Client: My target is the flagellar secretion chaperone FliS from Betaproteobacteria: MYAATMFTPRRPGHHGAAGYQATGMEIQVAGADAHRLVSLLFEGFESSVADAQGAIIARDVDRKCRAITRAIRIVDEGLRAHLNMKAGGALAQDLAELYAYIVKRLTLANARNDSEMLAECKRLMQPLHEAWVAIGQQDQAR

The starting antibody Fv is: VH: EVQLVESGGGLVQPGGSLRLSCAASGFTFNSYFMVWVRQAPGKGLEWVAFINLDGSEIYYADTMKGRFTISRDNSKNTLYLQMNSLRAEDTAVYYCTRRGPPSLNYTVWGQGTLVTVSS VL: DIQMTQSPSSLSASVGDRVTITCSASSSIYSVYWYQQKPGKSPKPWIYRTSNLESGVPSRFSGSGSGTDFTLTISSLQPEDFATYYCQHATLLTSTFGQGTKVEIK

How does it sit?

Consultant: All structures and binding effects here are computed, with no experimental measurements behind them. Numbering is sequential along each chain; antibody residues are marked heavy or light, and the rest belong to FliS.

The Fv lies across a helical surface. The light chain covers the stretch from Ala90 to Tyr101, including acidic Asp94 and Glu97. The heavy chain meets Tyr101, Leu124 and Leu128, along with charged Lys104, Arg105, Glu120 and Arg123. Each design is compared with the parent, the best so far.

Client: Light Arg49 rests against Ala90 and Leu91. What does light p.Arg49Asn do?

Consultant: It comes out far behind in the prediction, with no reliable placement on FliS. Asparagine may be too short to reach that surface.

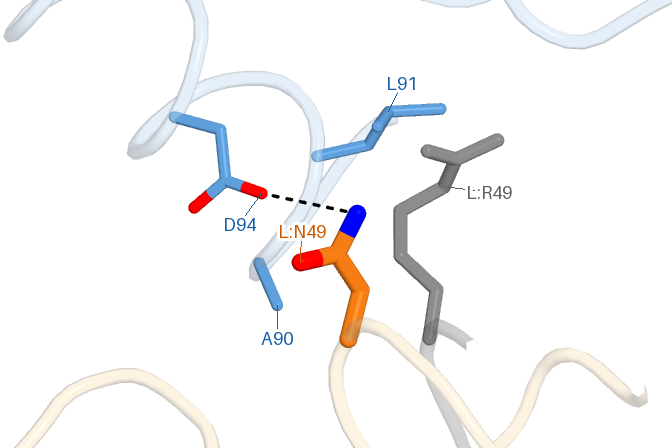
Light p.Arg49Asn near Ala90, Leu91 and Asp94, with the old side chain gray, the new one orange and target residues blue. In every panel, a dashed line is a polar contact in that particular model; only those that persist from model to model count as bonds in the text.

Client: And heavy p.Asp54Asn / light p.Ser31Glu? The aspartate pairs with Arg105 but lies near like-charged Glu120; the serine touches Ala90.

Consultant: Far behind, and without a trustworthy pose I cannot say which substitution is responsible.

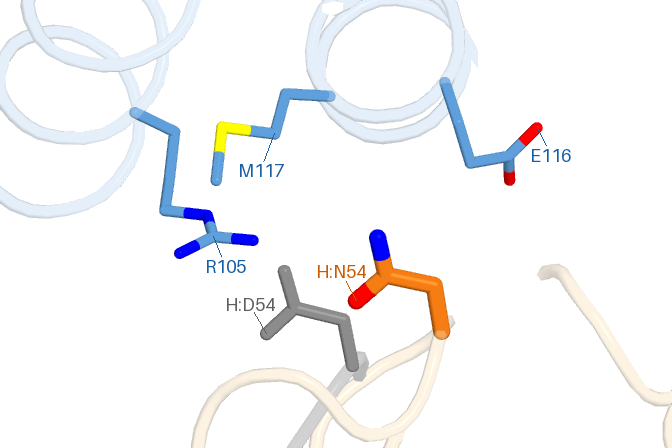
Heavy p.Asp54Asn near Arg105, Glu116 and Met117.

Client: What about heavy p.Asn52His / light p.Ser31Gly? That asparagine hydrogen-bonds to Tyr101, and the serine is the one beside Ala90.

Consultant: The prediction puts it far behind, with no convincing arrangement. Histidine might fit poorly, or glycine might loosen its loop.

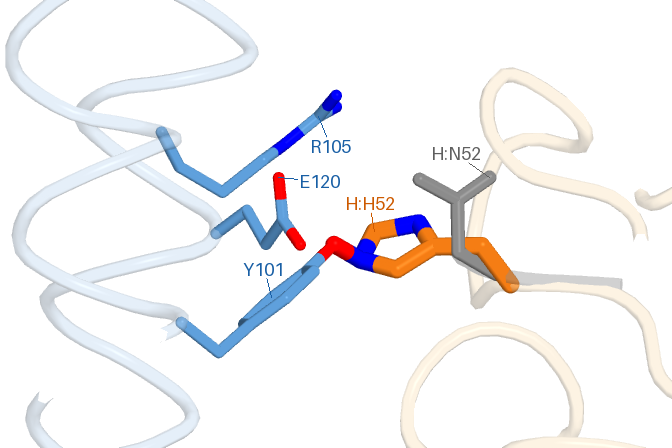
Heavy p.Asn52His near Tyr101, Arg105 and Glu120.

Client: Heavy Asn30 has a backbone hydrogen bond to Arg123. How does heavy p.Asn30Ser / light p.Arg49Asp fare, also replacing the arginine on Ala90 and Leu91?

Consultant: It falls far behind and finds no dependable pose. An acid near Asp94 could be repelled, though the two effects are not separated.

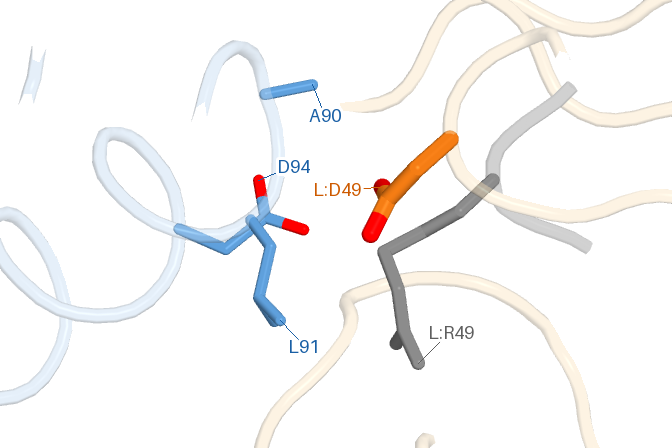
Light p.Arg49Asp near Ala90, Leu91 and Asp94.

Client: Take heavy p.Asn30Asp / heavy p.Leu104Ala, changing that Arg123 partner and a leucine lying against Asp94.

Consultant: It comes out about level, so the start remains the parent. The backbone bond survives, as it needs no particular side chain, while heavy Ala104 only grazes Asp94. The leucine may contribute little, or the substitutions may offset each other.

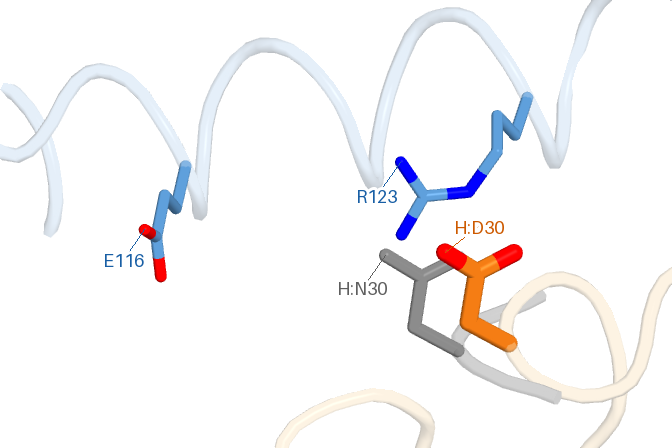
Heavy p.Asn30Asp near Glu116 and Arg123.

Client: What of heavy p.Asp54Ile / light p.Tyr30Arg? The aspartate sits by Arg105 and Glu120, the tyrosine against Ala90 and Gln93.

Consultant: This design comes out far ahead in the prediction and becomes the parent. Heavy Ile54 lies against Glu116, Met117 and Glu120. Light Arg30 touches Gln93 and forms salt bridges with Asp94 and Glu97. Elsewhere, heavy Asn52 gains a hydrogen bond to Glu120, heavy Pro102 meets Leu95, and light Leu93 meets Tyr101. Relieving repulsion at one acidic patch and pairing with another may both help, but neither substitution can be credited alone.

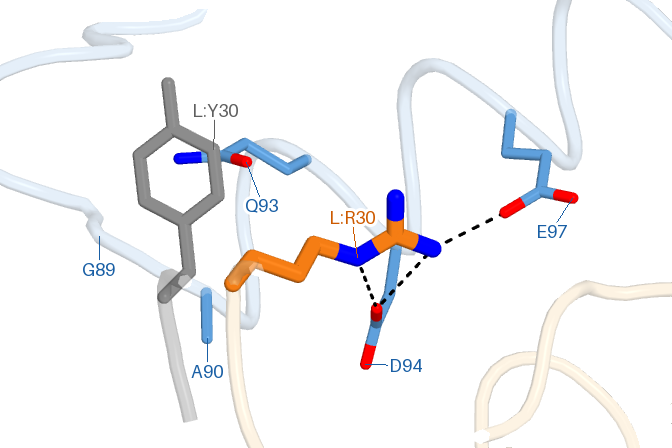
Light p.Tyr30Arg near Ala90, Gln93, Asp94 and Glu97.

Client: Heavy Pro102 now touches Leu95 and Leu128. What happens with heavy p.Pro102Ile?

Consultant: It comes out ahead and is carried forward in the new parent. Isoleucine contacts Pro127 and Leu128, and its branched hydrocarbon probably suits this nonpolar patch.

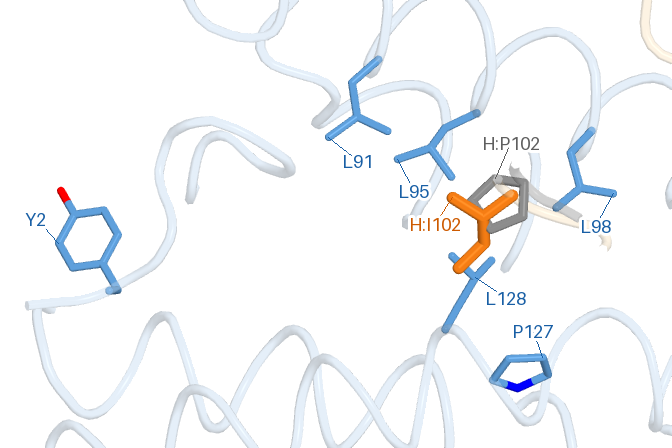
Heavy p.Pro102Ile near Leu95, Pro127 and Leu128.

Client: In this parent, light Arg49 has a salt bridge to Asp94 besides touching Ala90 and Leu91. And light p.Arg49Gln?

Consultant: That lands behind. Glutamine hydrogen-bonds to Asp94 and the Ala90 backbone, and heavy-chain contacts around Pro127 rearrange. Neutral bonds apparently do not replace the charge pair.

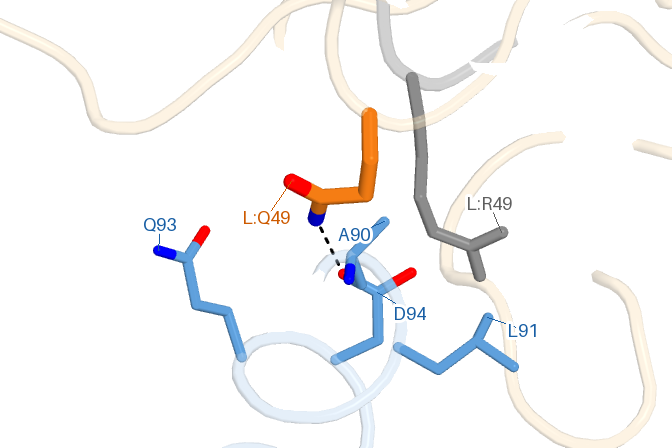
Light p.Arg49Gln near Ala90, Leu91, Gln93 and Asp94.

Client: Heavy Leu53 leans on Glu120 and Leu124. How about heavy p.Leu53Lys?

Consultant: The prediction leaves it far behind, with no credible docking. Although Glu120 offers an opposite charge, Leu124 probably needs a nonpolar neighbor.

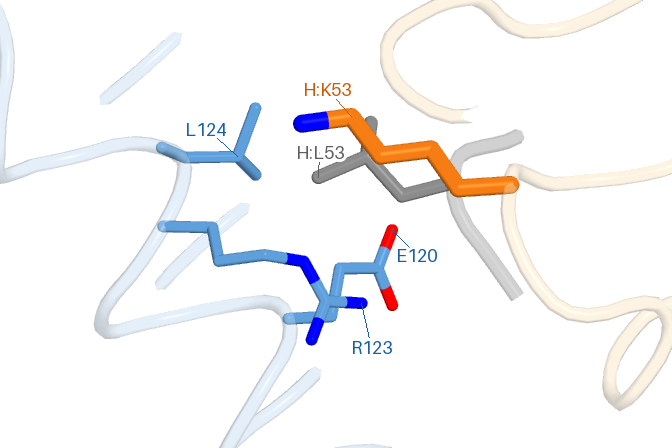
Heavy p.Leu53Lys near Glu120, Arg123 and Leu124.

Client: What does light p.Arg49Lys do, where arginine meets Ala90, Leu91 and Asp94?

Consultant: It comes out behind the parent. Lysine keeps only Leu91, while heavy Ile102 picks up Tyr2. Positive charge alone seems insufficient; arginine's reach and broad tip may matter.

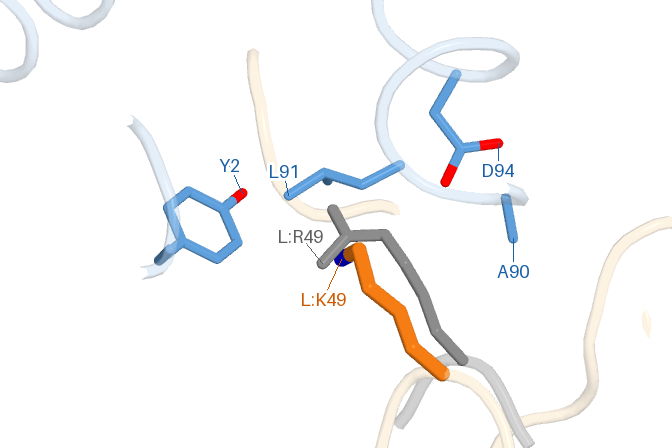
Light p.Arg49Lys near Tyr2, Ala90, Leu91 and Asp94.

Client: Consider heavy p.Ile54Thr / light p.Tyr33Gln. The isoleucine contacts Glu116, Met117 and Glu120; the tyrosine hydrogen-bonds to Asp94.

Consultant: The prediction is roughly a tie, and the parent stays. Heavy Thr54 still touches both glutamates and hydrogen-bonds to Arg105, while light Gln33 makes no consistent contact. Either the tyrosine's bond is dispensable or threonine compensates for it, I would infer.

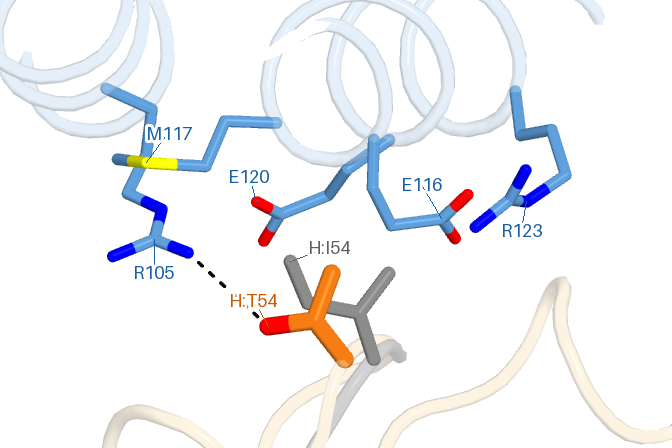
Heavy p.Ile54Thr near Arg105, Glu116, Met117 and Glu120.

Client: And light p.Arg30Gln / light p.Ser31Ile? The arginine touches Gln93 and bridges Asp94 and Glu97; the serine just brushes Ala90.

Consultant: It finishes far behind. Light Gln30 retains only Gln93, and light Ile31 rests on Ala90 and Gln93. Losing the salt bridges is the likeliest cause, although the added bulk may contribute.

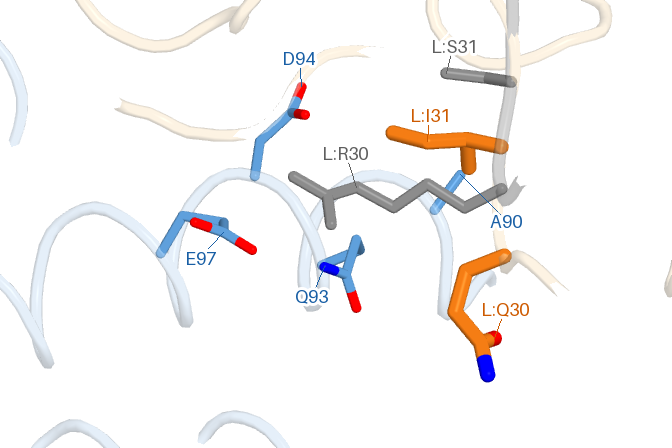
Light p.Arg30Gln / light p.Ser31Ile near Ala90, Gln93, Asp94 and Glu97.

Client: Heavy Ile102 sits on Pro127 and Leu128. What follows from heavy p.Ile102Trp?

Consultant: The design falls behind in the prediction. Tryptophan reaches Leu95, Leu128 and Ala131, but light Arg30 loses its salt bridge to Asp94. The large ring may shift the whole Fv at the light chain's expense.

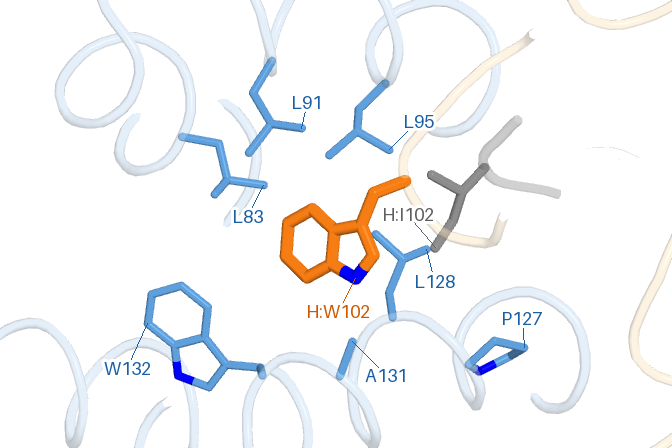
Heavy p.Ile102Trp near Leu95, Pro127, Leu128 and Ala131.

Client: Light Leu92 contacts Glu97, Leu98 and Tyr101, with a backbone hydrogen bond to Glu97. How does light p.Leu92Pro compare?

Consultant: Far behind. Proline touches only Glu97, and light Leu93 loses Tyr101. Proline has no backbone amide hydrogen to donate, so the missing bond and reduced packing plausibly both count.

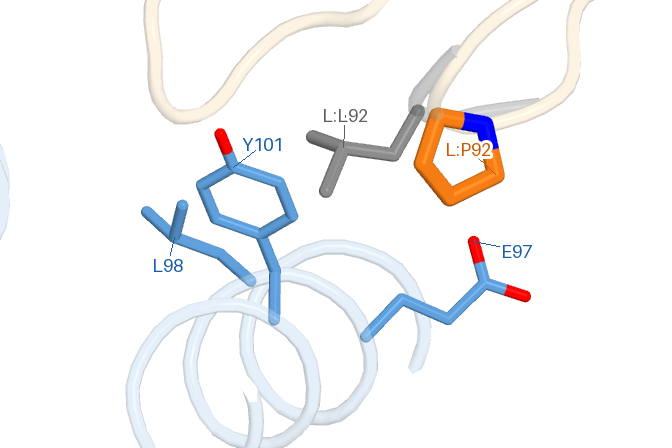
Light p.Leu92Pro near Glu97, Leu98 and Tyr101.

Client: What about heavy p.Phe33Val / light p.Arg49Asn? The phenylalanine lies against Tyr101 and Leu124, the arginine against Ala90, Leu91 and Asp94.

Consultant: It comes out far behind, its placement uncertain. The light substitution alone puts the starting design far behind, so any cost of removing the ring is unresolved.

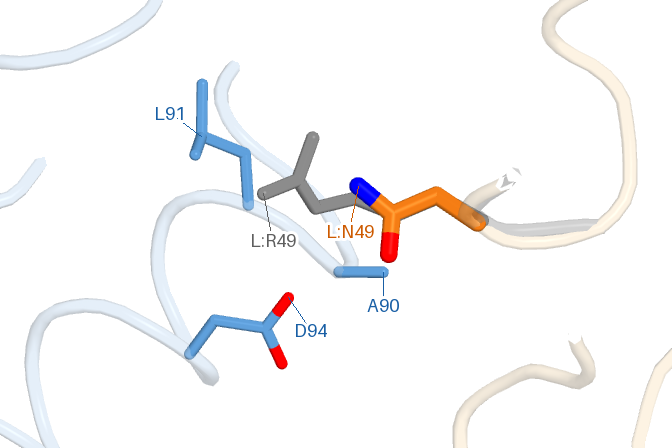
Light p.Arg49Asn, laid onto the earlier design's pose, near Ala90, Leu91 and Asp94.

Client: Which design is best overall?

Consultant: The one carrying heavy p.Asp54Ile / heavy p.Pro102Ile / light p.Tyr30Arg, far ahead of the start and with a confidently predicted interface: VH: EVQLVESGGGLVQPGGSLRLSCAASGFTFNSYFMVWVRQAPGKGLEWVAFINLIGSEIYYADTMKGRFTISRDNSKNTLYLQMNSLRAEDTAVYYCTRRGPISLNYTVWGQGTLVTVSS VL: DIQMTQSPSSLSASVGDRVTITCSASSSIRSVYWYQQKPGKSPKPWIYRTSNLESGVPSRFSGSGSGTDFTLTISSLQPEDFATYYCQHATLLTSTFGQGTKVEIK

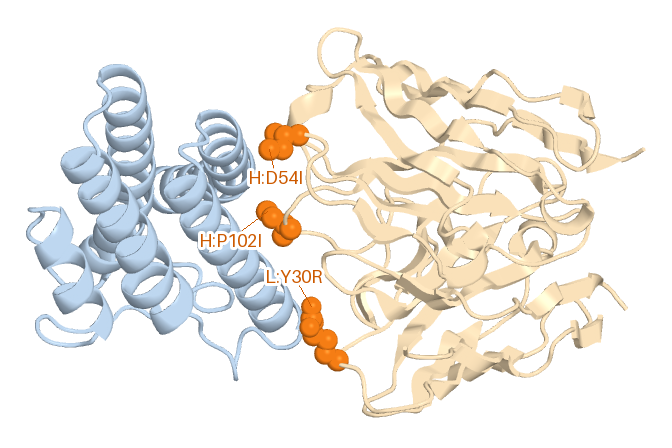
The final complex, with FliS pale blue, the Fv pale orange and side chains that differ from the start as orange spheres.

Client: So what does FliS want from a binder?

Consultant: The predictions favor arginines at light positions 30 and 49, facing the acidic patch of Asp94 and Glu97. They favor medium-sized nonpolar side chains on the hydrophobic surface: heavy Leu53 on Leu124, heavy Ile102 on Pro127 and Leu128, and light Leu92 on Leu98 and Tyr101. Heavy position 54 appears to suit uncharged isoleucine or threonine, and heavy Phe33 and heavy Asn52 seem worth keeping beside Tyr101, though that evidence comes from paired substitutions.

They disfavor replacing light Arg49, even with lysine, and placing lysine at heavy 53, tryptophan at heavy 102 or proline at light 92.